The target is the bacterial very short patch repair endonuclease.

Target sequence: MTDVVSSEKRSQMMSGIRSKNTGPEMIVRRELHARGFRYRLHAKELPGKPDLVFPRYRCVVMVHGCFWHGHDCHLFKLPGTRVDFWLAKINRNRQRDIEVREALQAQSWRVLEVWECDLRASKKFGYIPLVDRIENWICAEGT

Starting nanobody, numbered sequentially along its chain: QVQLQESGGGLVQPGGSLRLSCAASGTIIRTNEIGWYRQAPGKERELVASITPSLLELYAESVEGRFTISRDNVKNTLYLQMNSLKPEDTAMYYCRDEDTESWGQGTQVTVSS

A model of the two together, with the target as the first chain:
């Protein structure tokens, strides 16, 4: 990357606007790093810019908010107004998630989705159960 | 109205096994975190295990490796398979929907020779 001040400043501004690198996500990835995993964050060259990319294992982990991605769980509740607008928006996000998964799989990436509700449930155990699930999944022989 | 009905408790010898069930009505457990708690006489109720909508299993350290939580979303029923039971596992076992904060009535498990 060339040293272009406006480009770096714009990139930093866009990074600061993202909701990625949240507290729970940071705790999970720090634990994975402590266990010896090495990963790239938000790889722009991959479909969907996956949150965590593990090149050694040819896999990615996507961290999804349950509302924005329409997870079938109690955290997905449509607002009381403009229901049709919100449902259409959420369904477009769901469709995009399917397309991203298929595109990544077409490039031989394994994809794991980690949901906000799992993060919340795992918090009372220091996120260890979720990190264990992720590790076990990463290390499993692929299909 | 949410109702949780536990069953499957009983008297068992140390080393034995039991399978607890929790039938739910008035709620759909598929979308909720649902779990098992237990309370021995004179002690506080403690979390034993819970399971999330994406089937992430959470266990108290004292039961990990011996107990397995699962659920059948078609039957709207939560299960706890308890193996290698110890006298310390003797307690009233309760099903709880973590999201509605609803409790079942409990089922007694007694581990005694």
């Amino acid at each position: 990357m060339t040293d272009v001040v406006s480009s770096e400043k714009r990139s930093q501004m866009m990074s600061g606007i993202r909701s990625k690198n949240t507290g729970p996500e940071m705790i999970v990835r720090r634990e994975l790093h402590a266990r010896g995993f090495r990963y790239r964050l938000h790889a722009k060259e991959l479909p969907g810019k996956p949150d965590l990319v593990f090149p050694r294992y040819r896999c990615v982990v996507m961290v999804h908010g349950c509302f924005w991605h329409g997870h079938d769980c109690h955290l997905f509740k449509l607002p009381g107004t403009r229901v049709d607008f919100w449902l259409a928006k959420i369904n477009r996000n769901r469709q995009r998630d399917i397309e991203v998964r298929e595109a990544l799989q077409a490039q031989s990436w394994r994809v794991l989705e980690v949901w906000e509700c799992d993060l919340r449930a795992s918090k009372k155990f220091g996120y260890i159960p979720l990190v264990d699930r992720i590790e076990n999944w990463i290390c499993a022989e692929g299909t | 109205q949410v109702q949780l009905q536990e069953s499957g408790g009983g008297l068992v010898q140390p080393g034995g096994s039991l399978r607890l069930s929790c039938a739910a009505s008035g709620t759909i457990i598929r979308t909720n975190e649902i779990g098992w708690y237990r309370q021995a006489p004179g002690k506080e109720r403690e979390l034993v295990a819970s399971i999330t909508p994406s089937l992430l299993e959470l266990y108290a350290e004292s039961v990990e490796g011996r107990f397995t939580i699962s659920r059948d979303n078609v039957k709207n029923t939560l299960y706890l398979q308890m193996n290698s039971l110890k006298p310390e596992d003797t307690a009233m076992y309760y099903c709880r929907d973590e999201d509605t904060e609803s409790w079942g009535q409990g089922t007694q498990v007694t581990v005694s020779s």

Every structure and outcome here is a computed prediction, and none has been tested by experiment.

The first design changes T to H at position 31 and E to R at position 33, both in the binder's CDR1. It is a much poorer predicted binder than the starting nanobody. Before the edits, binder T31 rests against target D72 and C73 and forms a backbone-to-backbone hydrogen bond with H74, while binder E33 touches target A121 and makes a salt bridge with K124. The edited binder cannot be placed reliably, so its contacts are unknown. Arginine would bring a positive charge up to a lysine, and histidine may be too large for the space threonine fills, but the two effects cannot be separated. The starting nanobody remains the working design.

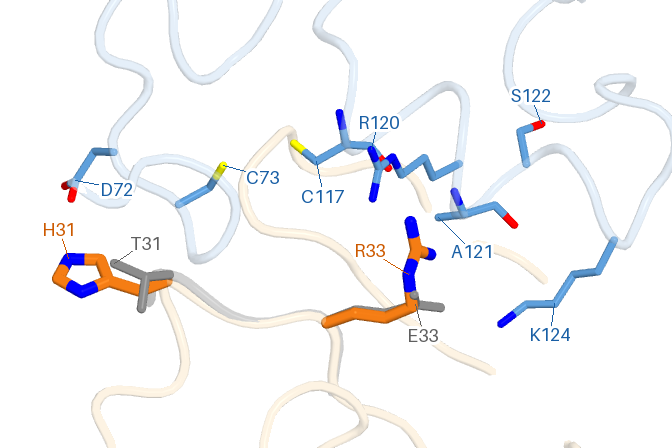
T to H at position 31 and E to R at position 33 are laid onto the earlier pose, with old side chains in gray, new ones in orange, and target residues, including D72, C73, A121 and K124, in blue. In every panel, a dashed line is a polar contact in that particular model; a bond that most other predictions lack is treated as absent in the text.

Changing S to T at position 54, in CDR2, gives a better predicted binder. The serine hydrogen bonds to target D118 and R133, with a backbone hydrogen bond to R133 as well. Threonine preserves all of these and also packs against D118. The likely benefit is that it keeps the hydroxyl these charged residues use while adding a methyl group that fills a little more of the interface. T54 becomes part of the working design.

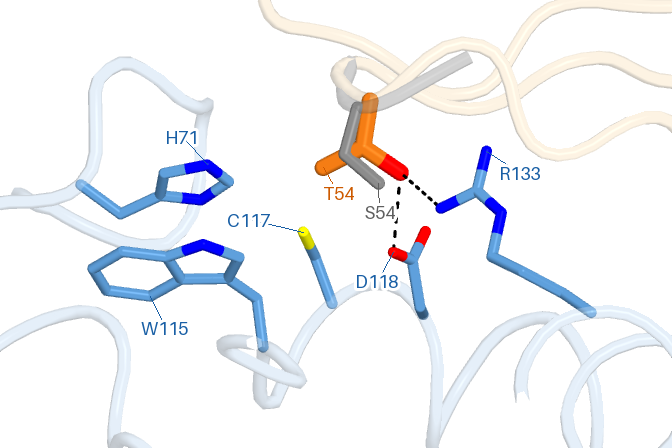
S to T at position 54 is shown with target H71, W115, C117, D118 and R133.

With T to N at position 52, also in CDR2, the design is a far poorer predicted binder than the working design. Binder T52 hydrogen bonds to target D118, the same acidic residue that binder T54 engages, and with asparagine no dependable complex emerges. Asparagine can donate a hydrogen bond too, but its amide reaches farther and has a different geometry from a hydroxyl. This suggests that the exact placement of the donor matters here. T52 stays.

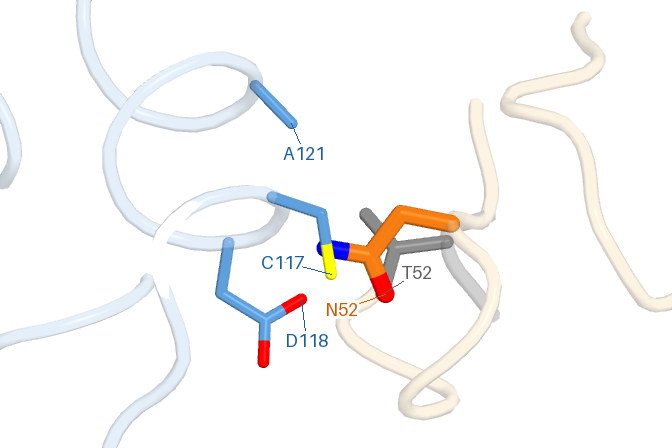
T to N at position 52 is overlaid on the earlier pose beside target C117, D118 and A121.

The next design changes T to R at position 54 and is a much poorer predicted binder. It gives up the threonine that fits against target D118 and bonds to both D118 and R133, and its own position on the target is uncertain. Arginine might in principle pair with D118, but it is long and would lie near the positive R133. Taken with the serine and threonine results, this points to a site suited to a small hydroxyl side chain. The working design keeps T54.

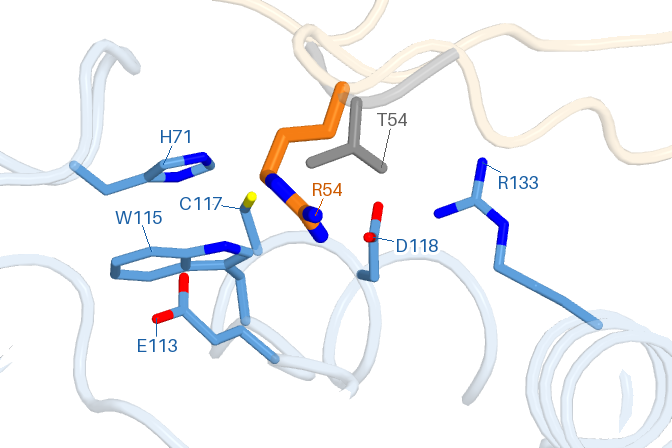
T to R at position 54 is laid onto the earlier pose among target residues including W115, D118 and R133.

An edit of L to E at position 56, in CDR2, makes a far poorer predicted binder. In the working design, L56 nestles against target D118, P129, L130 and R133. The glutamate version has no trustworthy placement to compare with this. Although target R133 could offer a salt bridge, a carboxylate here would also sit close to the negative D118 and against nonpolar P129 and L130, which probably costs more than it returns. The edit is dropped.

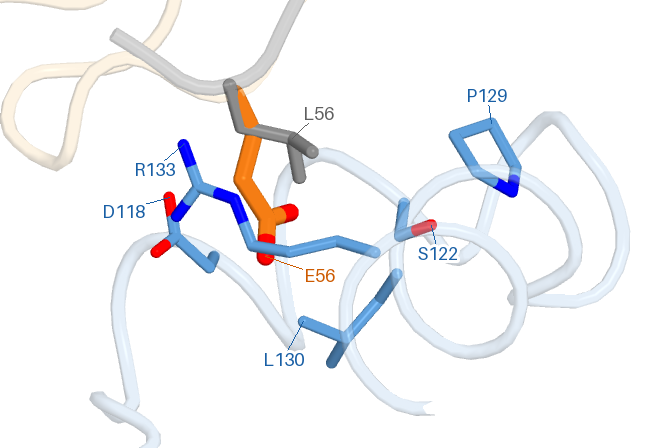
L to E at position 56 is superimposed on the earlier pose with target D118, S122, P129, L130 and R133.

Changing P to Y at position 53, in CDR2, yields a much poorer predicted binder. Binder P53 lies against target C73 and C117, and with tyrosine the binding arrangement is left unresolved. Proline is compact and restricts the backbone between binder T52 and T54, both of which bond to target D118. A large aromatic ring may crowd the cysteines, and losing proline may loosen the loop. P53 is retained.

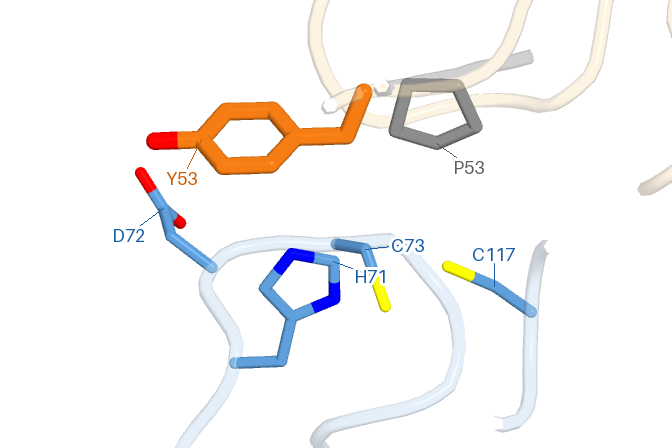
P to Y at position 53 is shown with target H71, D72, C73 and C117.

The design with P to I at position 53 is a far poorer predicted binder than the working design. No reliable contacts can be assigned in place of proline's packing on target C73 and C117. Isoleucine is nonpolar and smaller than tyrosine, so hydrophobic character alone appears insufficient. The shape of the proline ring, or its hold on the backbone, is the more plausible requirement. The working design is unchanged.

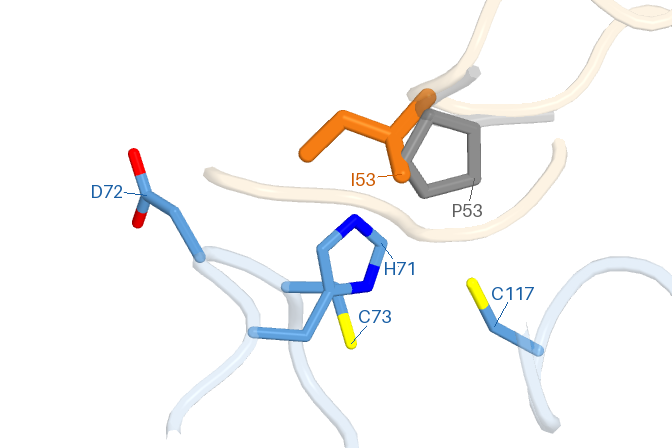
P to I at position 53 appears beside target H71, D72, C73 and C117.

An edit of L to I at position 56 produces a much poorer predicted binder. Leucine's contacts with target D118, P129, L130 and R133 give way to a complex too uncertain to interpret. The two side chains share their size and nonpolar character, but isoleucine branches right beside the backbone. That difference may keep it from reaching the same surface, or may disturb the loop. L56 stays in place.

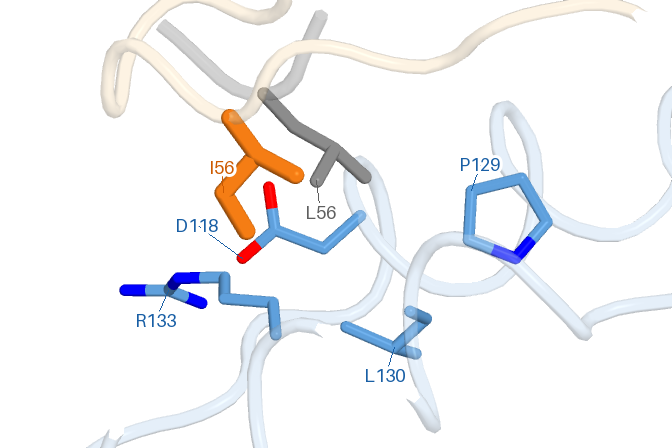
L to I at position 56 is shown with target D118, P129, L130 and R133.

When the edit is P to D at position 53, the result is a far poorer predicted binder. The nanobody no longer settles convincingly on the target, where proline had met C73 and C117. Aspartate is small, so bulk is unlikely to be the whole problem at this position. Like tyrosine and isoleucine it lacks proline's backbone constraint, and it also adds negative charge near target D72 and D118. The edit is not carried forward.

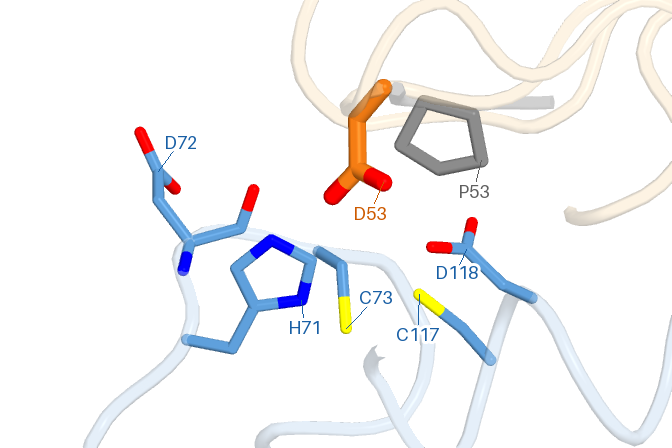
P to D at position 53 is drawn with target H71, D72, C73, C117 and D118.

The next design combines N to H at position 32, in CDR1, with L to R at position 55, in CDR2. It is a better predicted binder. Binder N32 only grazes target H74, whereas H32 packs against it, plausibly because a ring offers a broader surface. At binder position 55, leucine and arginine make the same backbone hydrogen bond to target R133. The visible gain in contact is therefore at position 32, but the edits arrive together and neither can take sole credit. Both enter the working design.

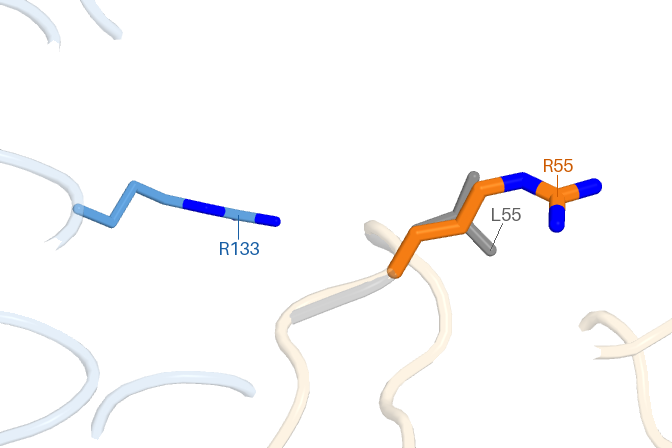
L to R at position 55 is shown next to target R133.

Changing L to M at position 58, in CDR2, makes a better predicted binder. Leucine lies against target A121, F125 and P129, and methionine holds those contacts while also reaching S122. Its flexible, unbranched chain seems to follow this largely nonpolar helical surface more closely. Elsewhere, binder P53 loses its contact with target C117, a loss that does not prevent the improvement. M58 joins the working design.

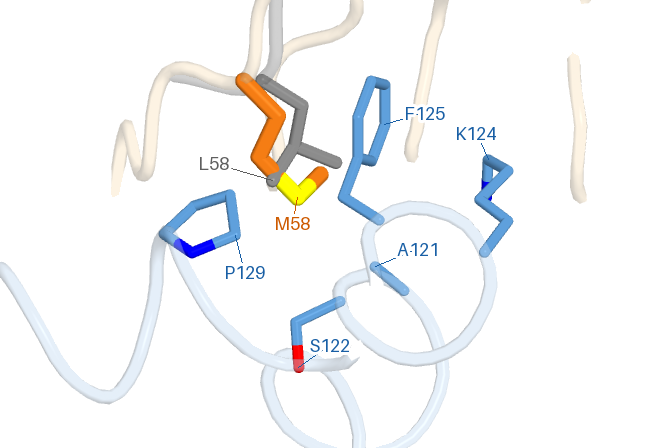
L to M at position 58 is shown with target A121, S122, K124, F125 and P129.

Pairing R to K at position 30, in CDR1, with T to D at position 52 gives a much poorer predicted binder. In the working design, R30 forms a salt bridge with target D72 and binder T52 hydrogen bonds to target D118. The new design has no credible docked arrangement. Lysine keeps the positive charge with a shorter reach, while aspartate replaces a hydrogen bond donor with a negative charge facing D118. Repulsion there is a reasonable suspicion, although neither edit is tested alone. Both are discarded.

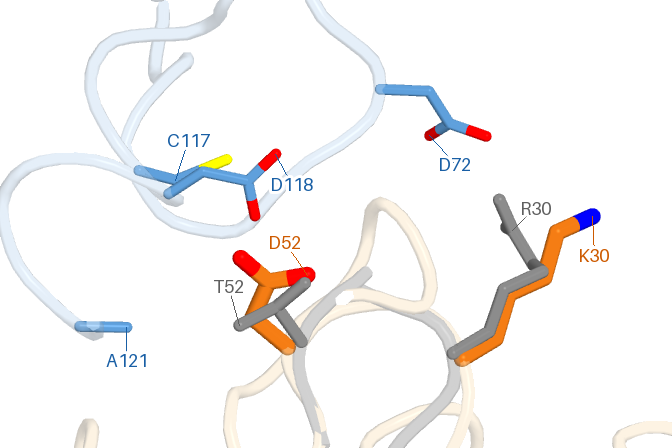
R to K at position 30 and T to D at position 52 are laid onto the earlier pose with target D72, C117, D118 and A121.

With M to I at position 58, the design is a far poorer predicted binder. Isoleucine still touches target A121, F125 and P129, but no longer reaches S122. Leucine has those same partners and trails methionine by less, so the missing contact does not fully explain the drop. Branching next to the backbone may fit badly here, as it may at binder position 56. The working design keeps M58.

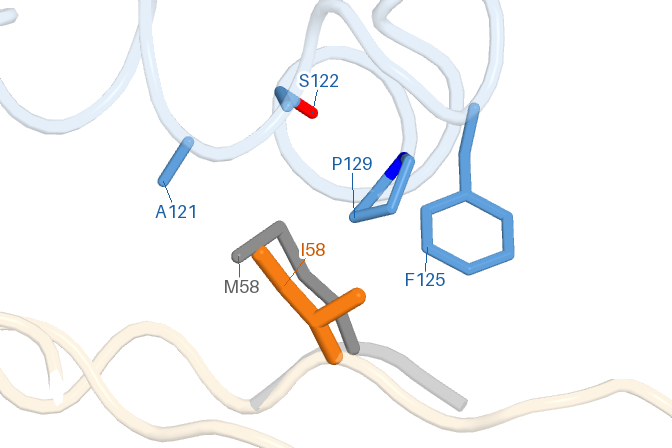
M to I at position 58 appears with target A121, S122, F125 and P129.

The design with L to Q at position 56 is a much poorer predicted binder. Leucine packs against target D118, P129, L130 and R133, while the glutamine version is placed too uncertainly for its contacts to be read. Glutamine is neutral, so charge alone is unlikely to account for the glutamate result. With isoleucine also faring badly, the site appears to need both leucine's shape and its nonpolar surface. L56 is kept.

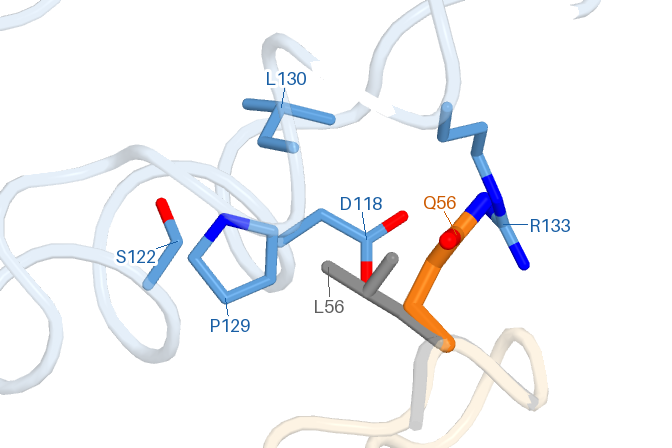
L to Q at position 56 is overlaid on the earlier pose with target D118, S122, P129, L130 and R133.

An edit of R to G at position 55 leaves a predicted binder about as good as the working design. Binder R55 makes a backbone hydrogen bond to target R133, whereas glycine only brushes that residue. Removing the entire side chain has little effect, which suggests that arginine itself contributes little to the interface. With no clear gain, R55 remains.

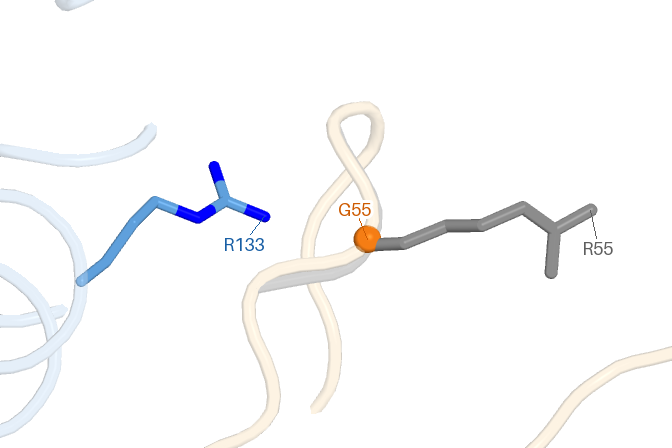
R to G at position 55 is shown beside target R133.

Changing P to K at position 53 results in a much poorer predicted binder. Proline touches only target C73 in the working design, while lysine spreads across H71, D72 and C73, and binder D99 in CDR3 gains a hydrogen bond to target H74. These added contacts do not explain the outcome. It does agree with the tyrosine, isoleucine and aspartate designs, supporting the inference that proline matters for the shape it gives the loop. P53 stays.

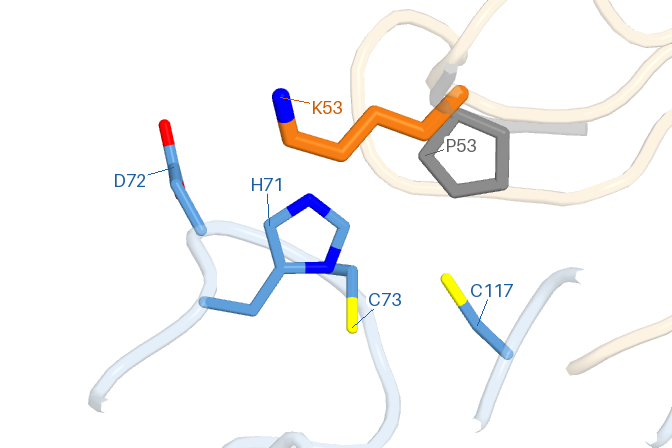
P to K at position 53 is shown with target H71, D72, C73 and C117.

The best design overall carries N to H at position 32, S to T at position 54, L to R at position 55 and L to M at position 58. It is a far better predicted binder than the starting nanobody, with a confidently modelled interface.

Final sequence: QVQLQESGGGLVQPGGSLRLSCAASGTIIRTHEIGWYRQAPGKERELVASITPTRLEMYAESVEGRFTISRDNVKNTLYLQMNSLKPEDTAMYYCRDEDTESWGQGTQVTVSS

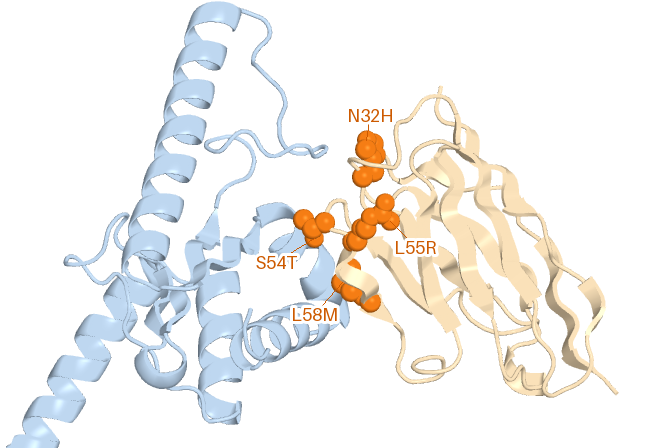
The whole final complex is shown with the target in pale blue, the binder in pale orange and the side chains that differ from the start as orange spheres.

The predictions favor a closely fitted CDR2 against this target. They prefer threonines at binder positions 52 and 54 to bond with target D118, with T54 also engaging target R133, and a proline between them beside target C73. Leucine at binder position 56 and methionine at 58 cover the helical surface around target A121, S122, F125, P129 and L130, while binder position 55 is tolerant. Around this core, binder R30 and E33 form salt bridges with target D72 and K124. Binder T31, H32 and D99 meet target H74, with H32 both packing and hydrogen bonding in the final complex, and framework L47 rests on target K124 and F125, though none of these surrounding positions is tested alone. The predictions argue against replacing binder P53, putting charged or longer polar side chains at 52 or 54, making 56 polar, or treating isoleucine as a safe substitute at 56 or 58.